Interviewer: What is the target, and where does the binder sit on it? These are the starting sequences.
Target: MEDSGCEDLRSREAESFLYFAYGSNLLTERIHLRNPSAAFFCVARLQDFKLDFGNFKGKTSETWHGGIATIFQSPGDEVWGVVWKMNKSNLSSLDKQEGVKSGTYVPIEVNVYTQEGKKITCRSYQMKNYESAPPSPQYKKMEKRAHCLSKSGKPLPQTQEKHVG
Starting binder: EEEEEEEEEEIMKKLEEIAKESDDEQAEEFLEVLRKILRAMERHGAEAAEKLADHVLRIFAFLKKNKNGDEFIV

A model of the two together, with the target as the first chain:
């Protein structure tokens, strides 16, 4: 009863929101370019989603170089990311940065899980109208180096390549 | 278990080498995010580390190509 006034909790929720990032905004330096007050909250996983990279179909006739990040529902998969605490006054700016007006990304509400298993509700963004894009030359170069992470220069035996989905 | 931990450590070591070679301030933060995620994962091992490495490498490759990348930054 002591400090649990419902109005206090609603005031705090009304002043900030949580944003789940899985692309460029994983990095503090990136999110702070346009959202300098963003505060790291936690790392978290988004269950039953899978990461993809693609090109938005409805905005231009040109494809982006190697695609941009998105997520889609995929039972059994997961996407790890970072949760940022944002001032509510930044909400329209964040939507603008994500191209919500043009329809490139649409805002969604997701439940993500902390290390402790706590479920938290976050705003995030999804590009739904897209075509999956082939990996960029930069990624292919880095992927070749990543295969060398096992010292053998080949994928580890228990990789995702064994699973067709 | 010991084999998967060794493979995870090797993956981390290689990612650190990639970050050092780039001498890029974003690459250093890239590693910090990766470490935070790895510590948060209850299940470790080569499969989890490979999926995470693939995710992060795709972002890093995108960022290198789009240094001014203000658009579509999720």
């Amino acid at each position: 009863m002591e400090d649990s006034g419902c109005e206090d909790l609603r005031s705090r929720e009304a002043e900030s929101f949580l944003y789940f990032a899985y692309g460029s905004n994983l990095l503090t330096e990136r999110i702070h370019l346009r959202n300098p007050s963003a505060a790291f909250f936690c790392v978290a996983r988004l269950q039953d989603f899978k990461l993809d990279f693609g090109n938005f179909k409805g905005k231009t006739s040109e494809t982006w170089h190697g695609g941009i990040a998105t997520i889609f529902q995929s039972p059994g998969d997961e996407v790890w990311g970072v949760v940022w605490k944002m001032n509510k006054s930044n909400l329209s700016s964040l939507d603008k940065q994500e191209g919500v007006k043009s329809g490139t990304y649409v805002p969604i509400e997701v439940n993500v899980y902390t290390q402790e298993g706590k479920k938290i509700t976050c705003r995030s963004y999804q590009m739904k109208n897209y075509e999956s894009a082939p990996p960029s030359p930069q990624y292919k170069k880095m992927e070749k180096r990543a295969h060398c992470l096992s010292k053998s220069g080949k994928p580890l035996p228990q990789t995702q390549e064994k699973h067709v989905g | 278990e010991e084999e998967e931990e060794e493979e995870e450590e090797e993956i981390m070591k290689k990612l650190e080498e990639i970050a050092k070679e780039s001498d890029d301030e974003q690459a250093e933060e890239f590693l910090e995010v990766l470490r935070k995620i790895l510590r948060a994962m209850e299940r470790h091992g080569a499969e989890a580390a490979e999926k995470l490495a693939d995710h992060v490498l795709r972002i890093f490759a995108f960022l290198k190509k789009n240094k001014n990348g203000d658009e579509f930054i999720v």

Designer: The target is gamma-glutamylcyclotransferase, an enzyme of glutathione breakdown. The site combines a helix running from about S24 to R34, a second helical stretch from P137 to A146, and strands and loops carrying F53, W64, W80, E98 and Y105. It is largely greasy, with charges around it. The binder has three helices and a C-terminal tail. Helices 2 and 3 make much of the contact, and the tail pairs with the target through its backbone. Every structure and every verdict on binding here is computed; nothing has been measured.

Interviewer: The first candidate joins two edits, E29L/R58V. What happens?

Designer: It is expected to be a much weaker binder, so the start remains the best design so far. In helix 2, the binder's E29 lies along the target's L27 but close to the target's own E29, a like charge. In helix 3, the binder's R58 rests on the target's F53 and Y139. The new candidate has no reliable predicted pose, so its contacts can't explain the drop or divide the blame.

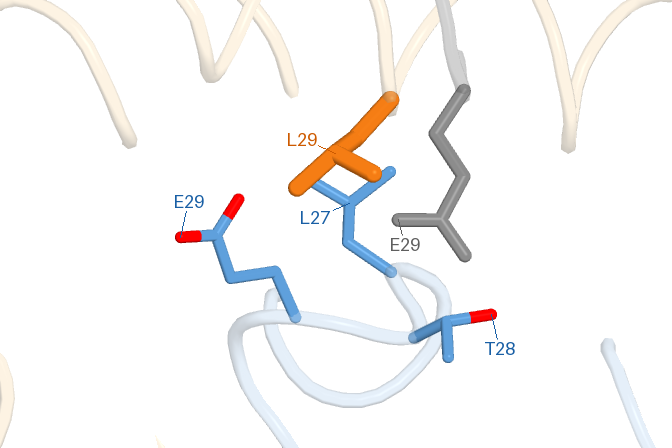
E29L on the binder, with the old side chain in gray, the new one in orange and the target's L27, T28 and E29 in blue. Here and below, any dashes link polar atoms that lie close in one sampled model; the text counts only contacts that most of the models share.

Interviewer: Next, V74P, alone, in the tail.

Designer: It is level with the best design so far in silico, and is not carried forward. The binder's V74 packs on the target's Y22, A69 and Y105, while its backbone bonds to Y19, Y22, G23 and E98. Proline loses the E98 bond and the A69 contact but keeps the other backbone bonds and gains packing on Y125. Perhaps another compact, nonpolar side chain is simply acceptable here.

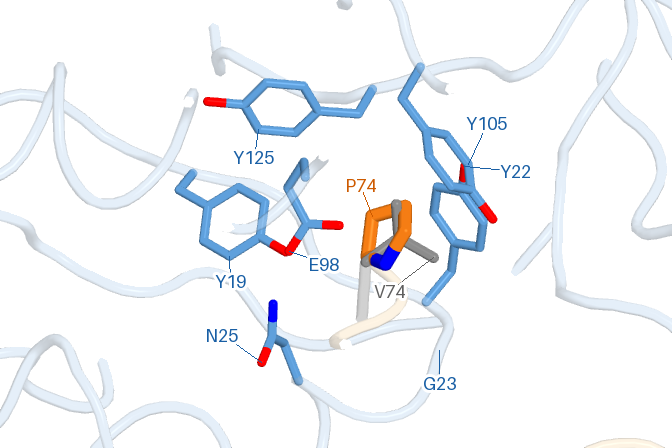
V74P in the binder's tail, near the target's Y19, Y22, G23, N25, E98, Y105 and Y125.

Interviewer: V33F/R58V puts a larger ring in helix 2 and repeats the helix 3 edit.

Designer: That candidate underperforms in silico and is dropped. The binder's V33 packs on the target's L26, and R58 on F53 and Y139. Again the predicted pose is too uncertain to read. R58V has now been in two losing pairs, which is suggestive, but neither pair isolates it.

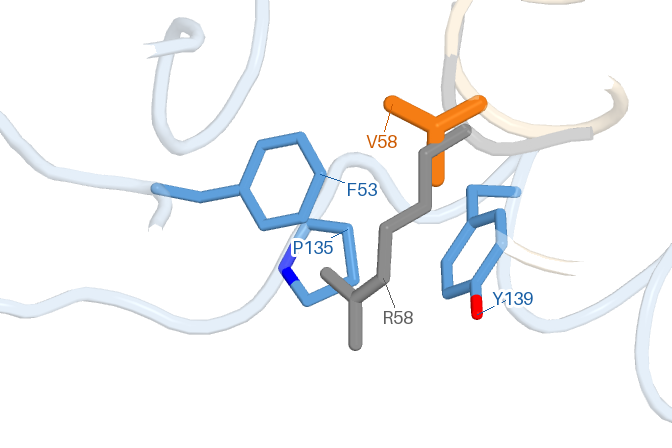
R58V on binder helix 3, with the target's F53, P135 and Y139.

Interviewer: Now two glutamines, K14Q/I59Q.

Designer: A poorer predicted binder, so the start still stands. At position 14, in helix 1, both side chains pack on the target's L149. At 59, in helix 3, isoleucine touches the target's G23 and F53; glutamine keeps G23, loses F53 and hydrogen-bonds to the backbone of S24. A polar side chain probably suits the greasy ground by F53 less well, though the edits came together.

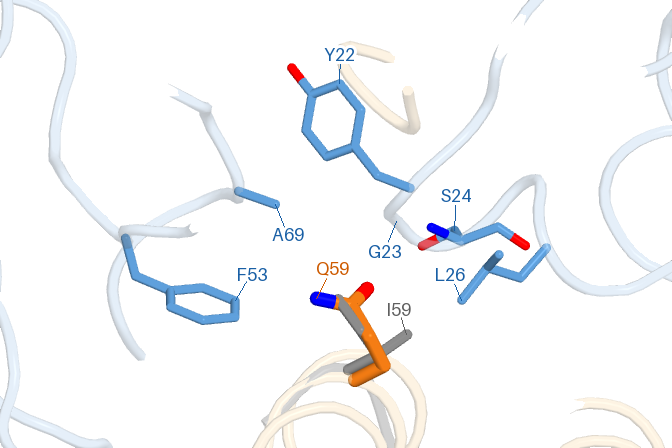
I59Q on the binder, near the target's Y22, G23, S24, L26, F53 and A69.

Interviewer: What about R39T/K67L?

Designer: It is expected to be a weaker binder, and the contacts say little about why. The binder's residue 39 bonds to the target's Q115 through its backbone, before and after. K67, in the loop after helix 3, has no steady partner, and leucine there only grazes the target's R30. Nearby, the binder's G69 loses its backbone bond to R30.

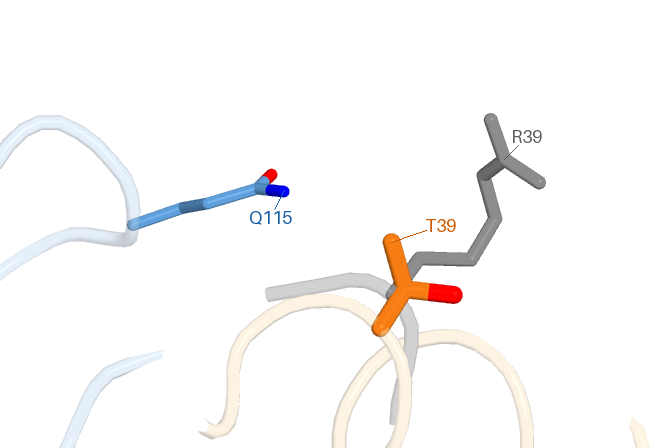
R39T on binder helix 2, beside the target's Q115.

Interviewer: R58H/L63Y changes two helix 3 positions.

Designer: This one also underperforms in silico and is set aside. Histidine at 58 keeps the target's F53 but gives up Y139. Tyrosine at 63 packs on the target's L27 and R30, where leucine made only slight contact. The smaller reach of histidine may cost more than the tyrosine gains, but the pair can't settle that.

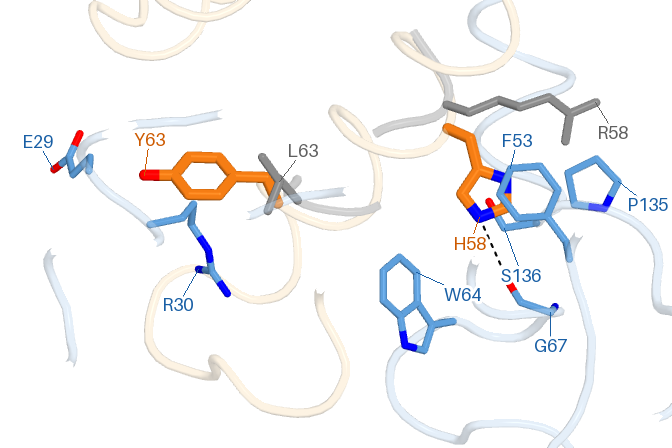
R58H and L63Y on the binder, with the target's E29, R30, F53, W64, G67, P135 and S136.

Interviewer: And two methionines, I59M/L63M?

Designer: No real change is predicted, and the starting design stays in place. Methionine at 59 holds the same target residues as isoleucine, G23 and F53. Methionine at 63 gains packing on the target's L27 and R30, while G69 loses its bond to R30. One nonpolar side chain replacing another seems tolerable at both places.

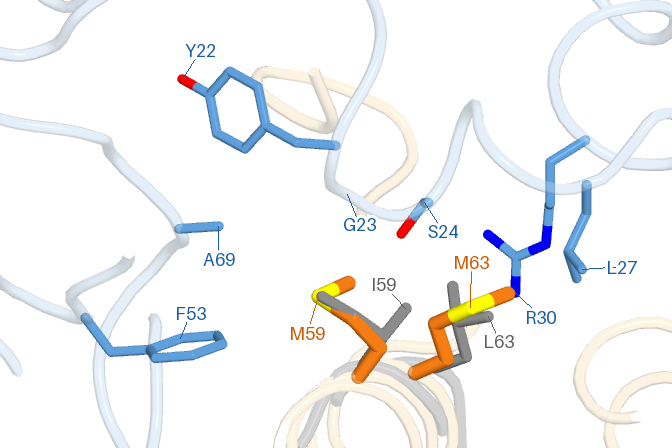
I59M and L63M on the binder, near the target's Y22, G23, S24, L27, R30, F53 and A69.

Interviewer: F30W/E71L pairs a helix 2 edit with one in the tail.

Designer: The candidate is a poorer predicted binder and goes no further. Tryptophan at 30 still packs on the target's L27, as phenylalanine did, so its extra bulk brings no new partner. At 71, glutamate lightly touches the target's Q97, and leucine shifts to equally light contact with S24 and I68. Nothing here clearly accounts for the loss.

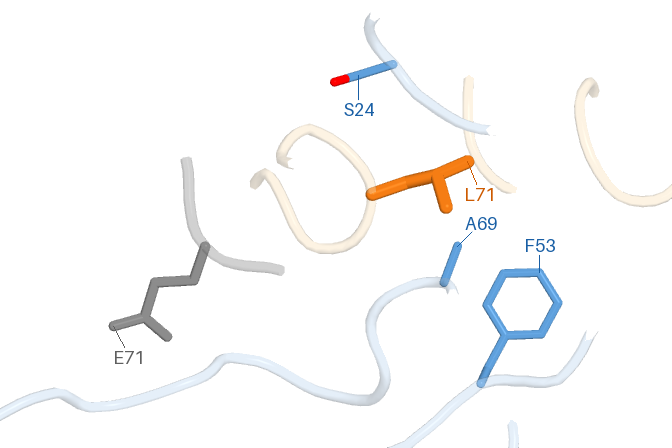
E71L in the binder's tail, the old binder laid onto the new pose, with the target's S24, F53 and A69.

Interviewer: K65E reverses a charge in helix 3, with no second edit.

Designer: It outperforms the start in silico and becomes the best design so far. Lysine packs on the target's H65 and Q138 and hydrogen-bonds to the backbone of H65. Glutamate keeps the packing and instead bonds to S136 and the backbone of Q138. That acceptor-rich side chain apparently suits this polar patch better, and here the gain belongs to a single edit.

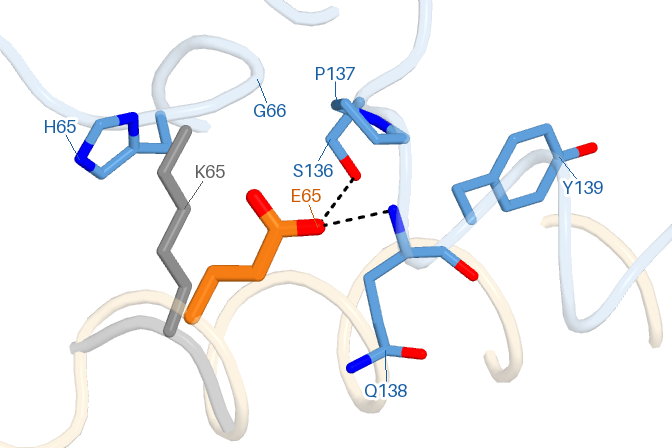
K65E on binder helix 3, among the target's H65, G66, S136, P137, Q138 and Y139.

Interviewer: On top of that, K67E/E71Q.

Designer: Predicted binding is about the same, so K65E alone is kept. Glutamate at 67 has no steady partner. In the current design the binder's E71 forms a salt bridge with the target's R34, which uncharged glutamine can't make; it only brushes E62, W64 and Q97. Losing that bridge doesn't visibly hurt this pair.

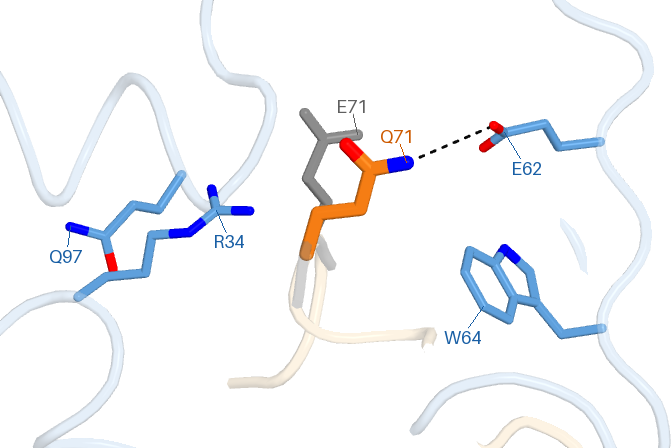
E71Q in the binder's tail, with the target's R34, E62, W64 and Q97.

Interviewer: E29Y/E65I replaces two glutamates.

Designer: It is expected to be a far weaker binder, and the best design so far is untouched. The binder's E29 hydrogen-bonds to the target's T28 and to the backbone of T28 and E29; tyrosine keeps only packing, on L27 and E29. Isoleucine at 65 holds H65 but loses S136 and Q138. Lost hydrogen bonding at both sites is a likely reason, with the shares unknown.

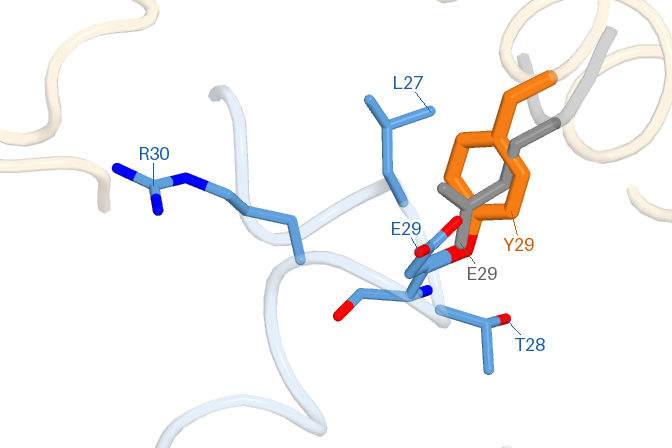
E29Y on binder helix 2, the old binder laid onto the new pose, with the target's L27, T28, E29 and R30.

Interviewer: Then F30L/F72L, two rings traded for leucines.

Designer: This is a better predicted binder and takes over as the best design so far. Leucine at 30 packs on the target's L26 as well as L27. Leucine at 72, in the tail, gives up G99 but keeps W64, I68, E98, T104 and Y105, along with the backbone pairing to Q97. Leucine seems to fill these greasy spots without needing a ring, but the pair shares the credit.

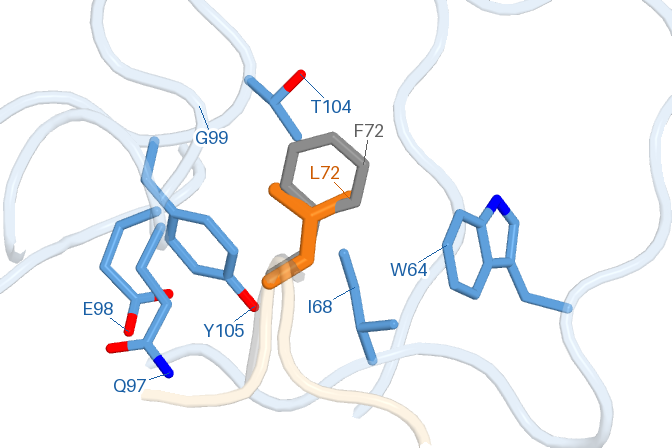
F72L in the binder's tail, near the target's W64, I68, Q97, E98, G99, T104 and Y105.

Interviewer: E71M/V74T goes back to the tail.

Designer: The prediction barely moves, and neither edit is kept. Methionine at 71 loses the salt bridge to the target's R34. Threonine at 74 gains a hydrogen bond to Y22 and keeps the backbone bonds to Y19, Y22 and G23, but not the one to E98. Its size is close to valine's, which may be why it is tolerated.

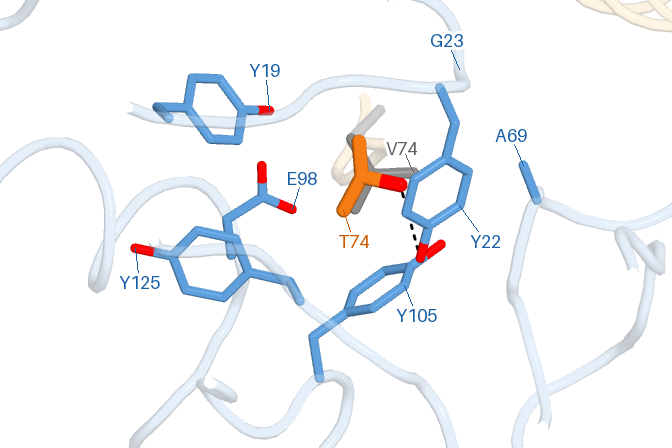
V74T in the binder's tail, with the target's Y19, Y22, G23, A69, E98, Y105 and Y125.

Interviewer: And a much bigger residue there, in E65H/V74Y?

Designer: That is expected to be a weaker binder, so F30L/F72L remains in front. Tyrosine at 74 loses every backbone bond valine had and packs on the target's S24 and I68 instead. Histidine at 65 still packs on H65 and Q138 and bonds to Q138. The tyrosine is probably too bulky for valine's place, though histidine may contribute.

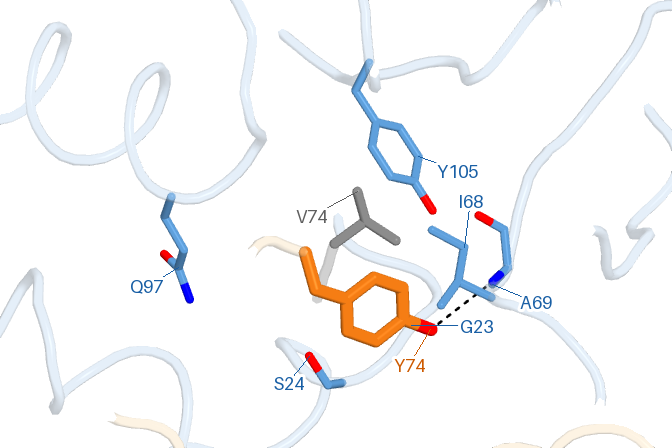
V74Y in the binder's tail, the old binder laid onto the new pose, with the target's G23, S24, I68, A69, Q97 and Y105.

Interviewer: I37Y/F60Y adds two tyrosines.

Designer: It underperforms the best design so far in silico. At 37, in helix 2, tyrosine keeps the target's V43 and W80 and adds G81; at 60, in helix 3, it still packs on M142. Neither gains a hydrogen bond, so the added hydroxyls may be poorly placed in nonpolar surroundings. The tail also loses the bonds from G69 to R30 and from E71 to R34.

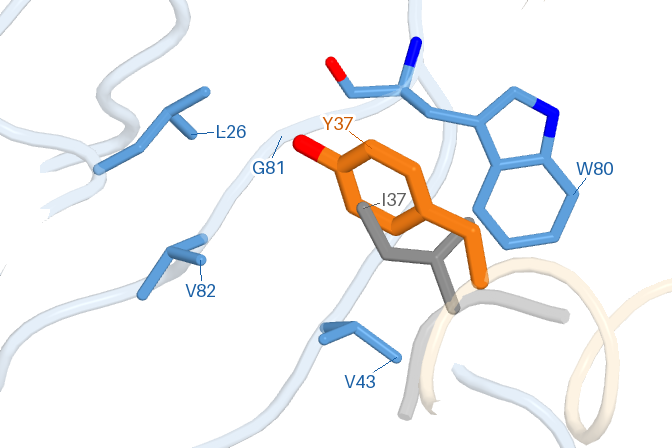
I37Y on binder helix 2, with the target's L26, V43, W80, G81 and V82.

Interviewer: Q26E/G69L, then.

Designer: The prediction improves, and both edits are carried forward. Glutamine at 26, in helix 2, hydrogen-bonds to the target's R30; glutamate forms a salt bridge with it and still packs on L27, despite sitting near the target's E29. Leucine at 69 keeps the backbone bond to R30. The added charge pairing is a plausible cause, but leucine's share is unknown.

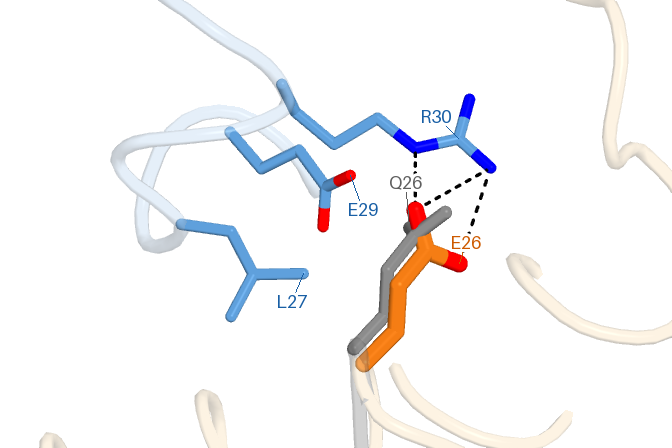
Q26E on binder helix 2, with the target's L27, E29 and R30.

Interviewer: And F60V/K64R, both in helix 3?

Designer: A poorer predicted binder, so it is not adopted. Valine at 60 still packs on the target's M142 but offers less nonpolar surface than phenylalanine. Arginine at 64 merely skims Q138 and M142, where lysine packs on both. Either change could weaken this edge.

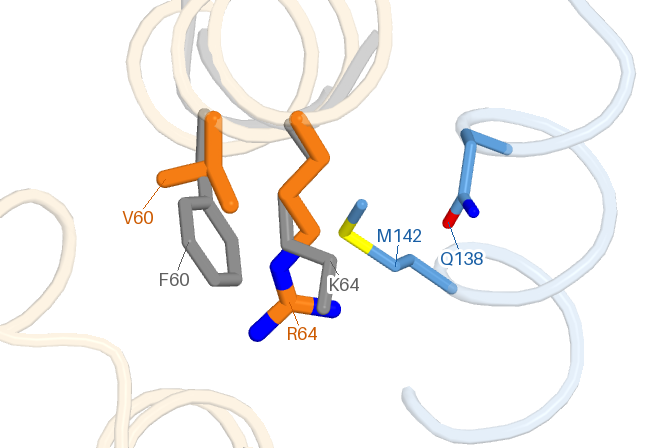
F60V and K64R on binder helix 3, beside the target's Q138 and M142.

Interviewer: So which design finishes on top?

Designer: The one carrying Q26E, F30L, K65E, G69L and F72L, which is expected to be a far stronger binder than the start.
Final binder: EEEEEEEEEEIMKKLEEIAKESDDEEAEELLEVLRKILRAMERHGAEAAEKLADHVLRIFAFLKENKNLDELIV

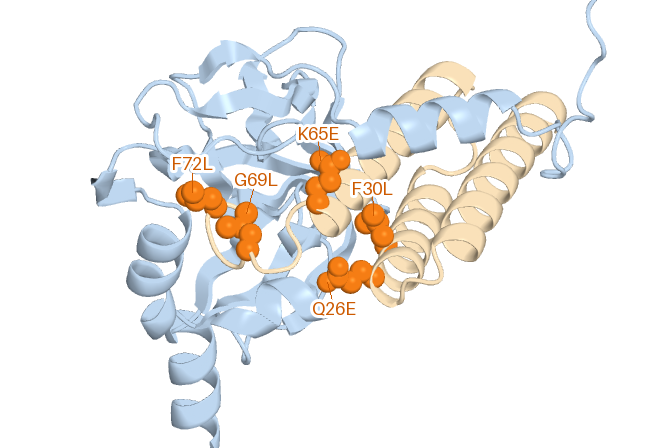
The whole final complex, target in pale blue and binder in pale orange, with the side chains that differ from the start as orange spheres.

Interviewer: What does this target want from a binder?

Designer: The predictions favor a greasy core with well-matched polar edges. Against the target's L26 and L27, leucine at 30 looks good. Position 59, facing G23 and F53, takes isoleucine or methionine, while glutamine appears in a losing pair. Isoleucine at 37 and phenylalanine at 60 are best left alone on present evidence.

At the edges, glutamate at 65 is the clearest lesson, because it was tested alone: it answers S136 and Q138. Glutamate at 26 can pair with R30. Keep glutamate at 29 and arginine at 58, since every replacement tried there came in a weaker pair, though never by itself.

In the tail, leucine at 72 fits among W64, T104 and Y105, and 74 wants something compact, such as valine, proline or threonine, so the backbone can keep pairing with Y22 and G23. The salt bridge from 71 to R34 looks optional. What to avoid is bulk at 74, polar groups in the greasy core that find no partner, and the loss of hydrogen bonds around T28 and Q138.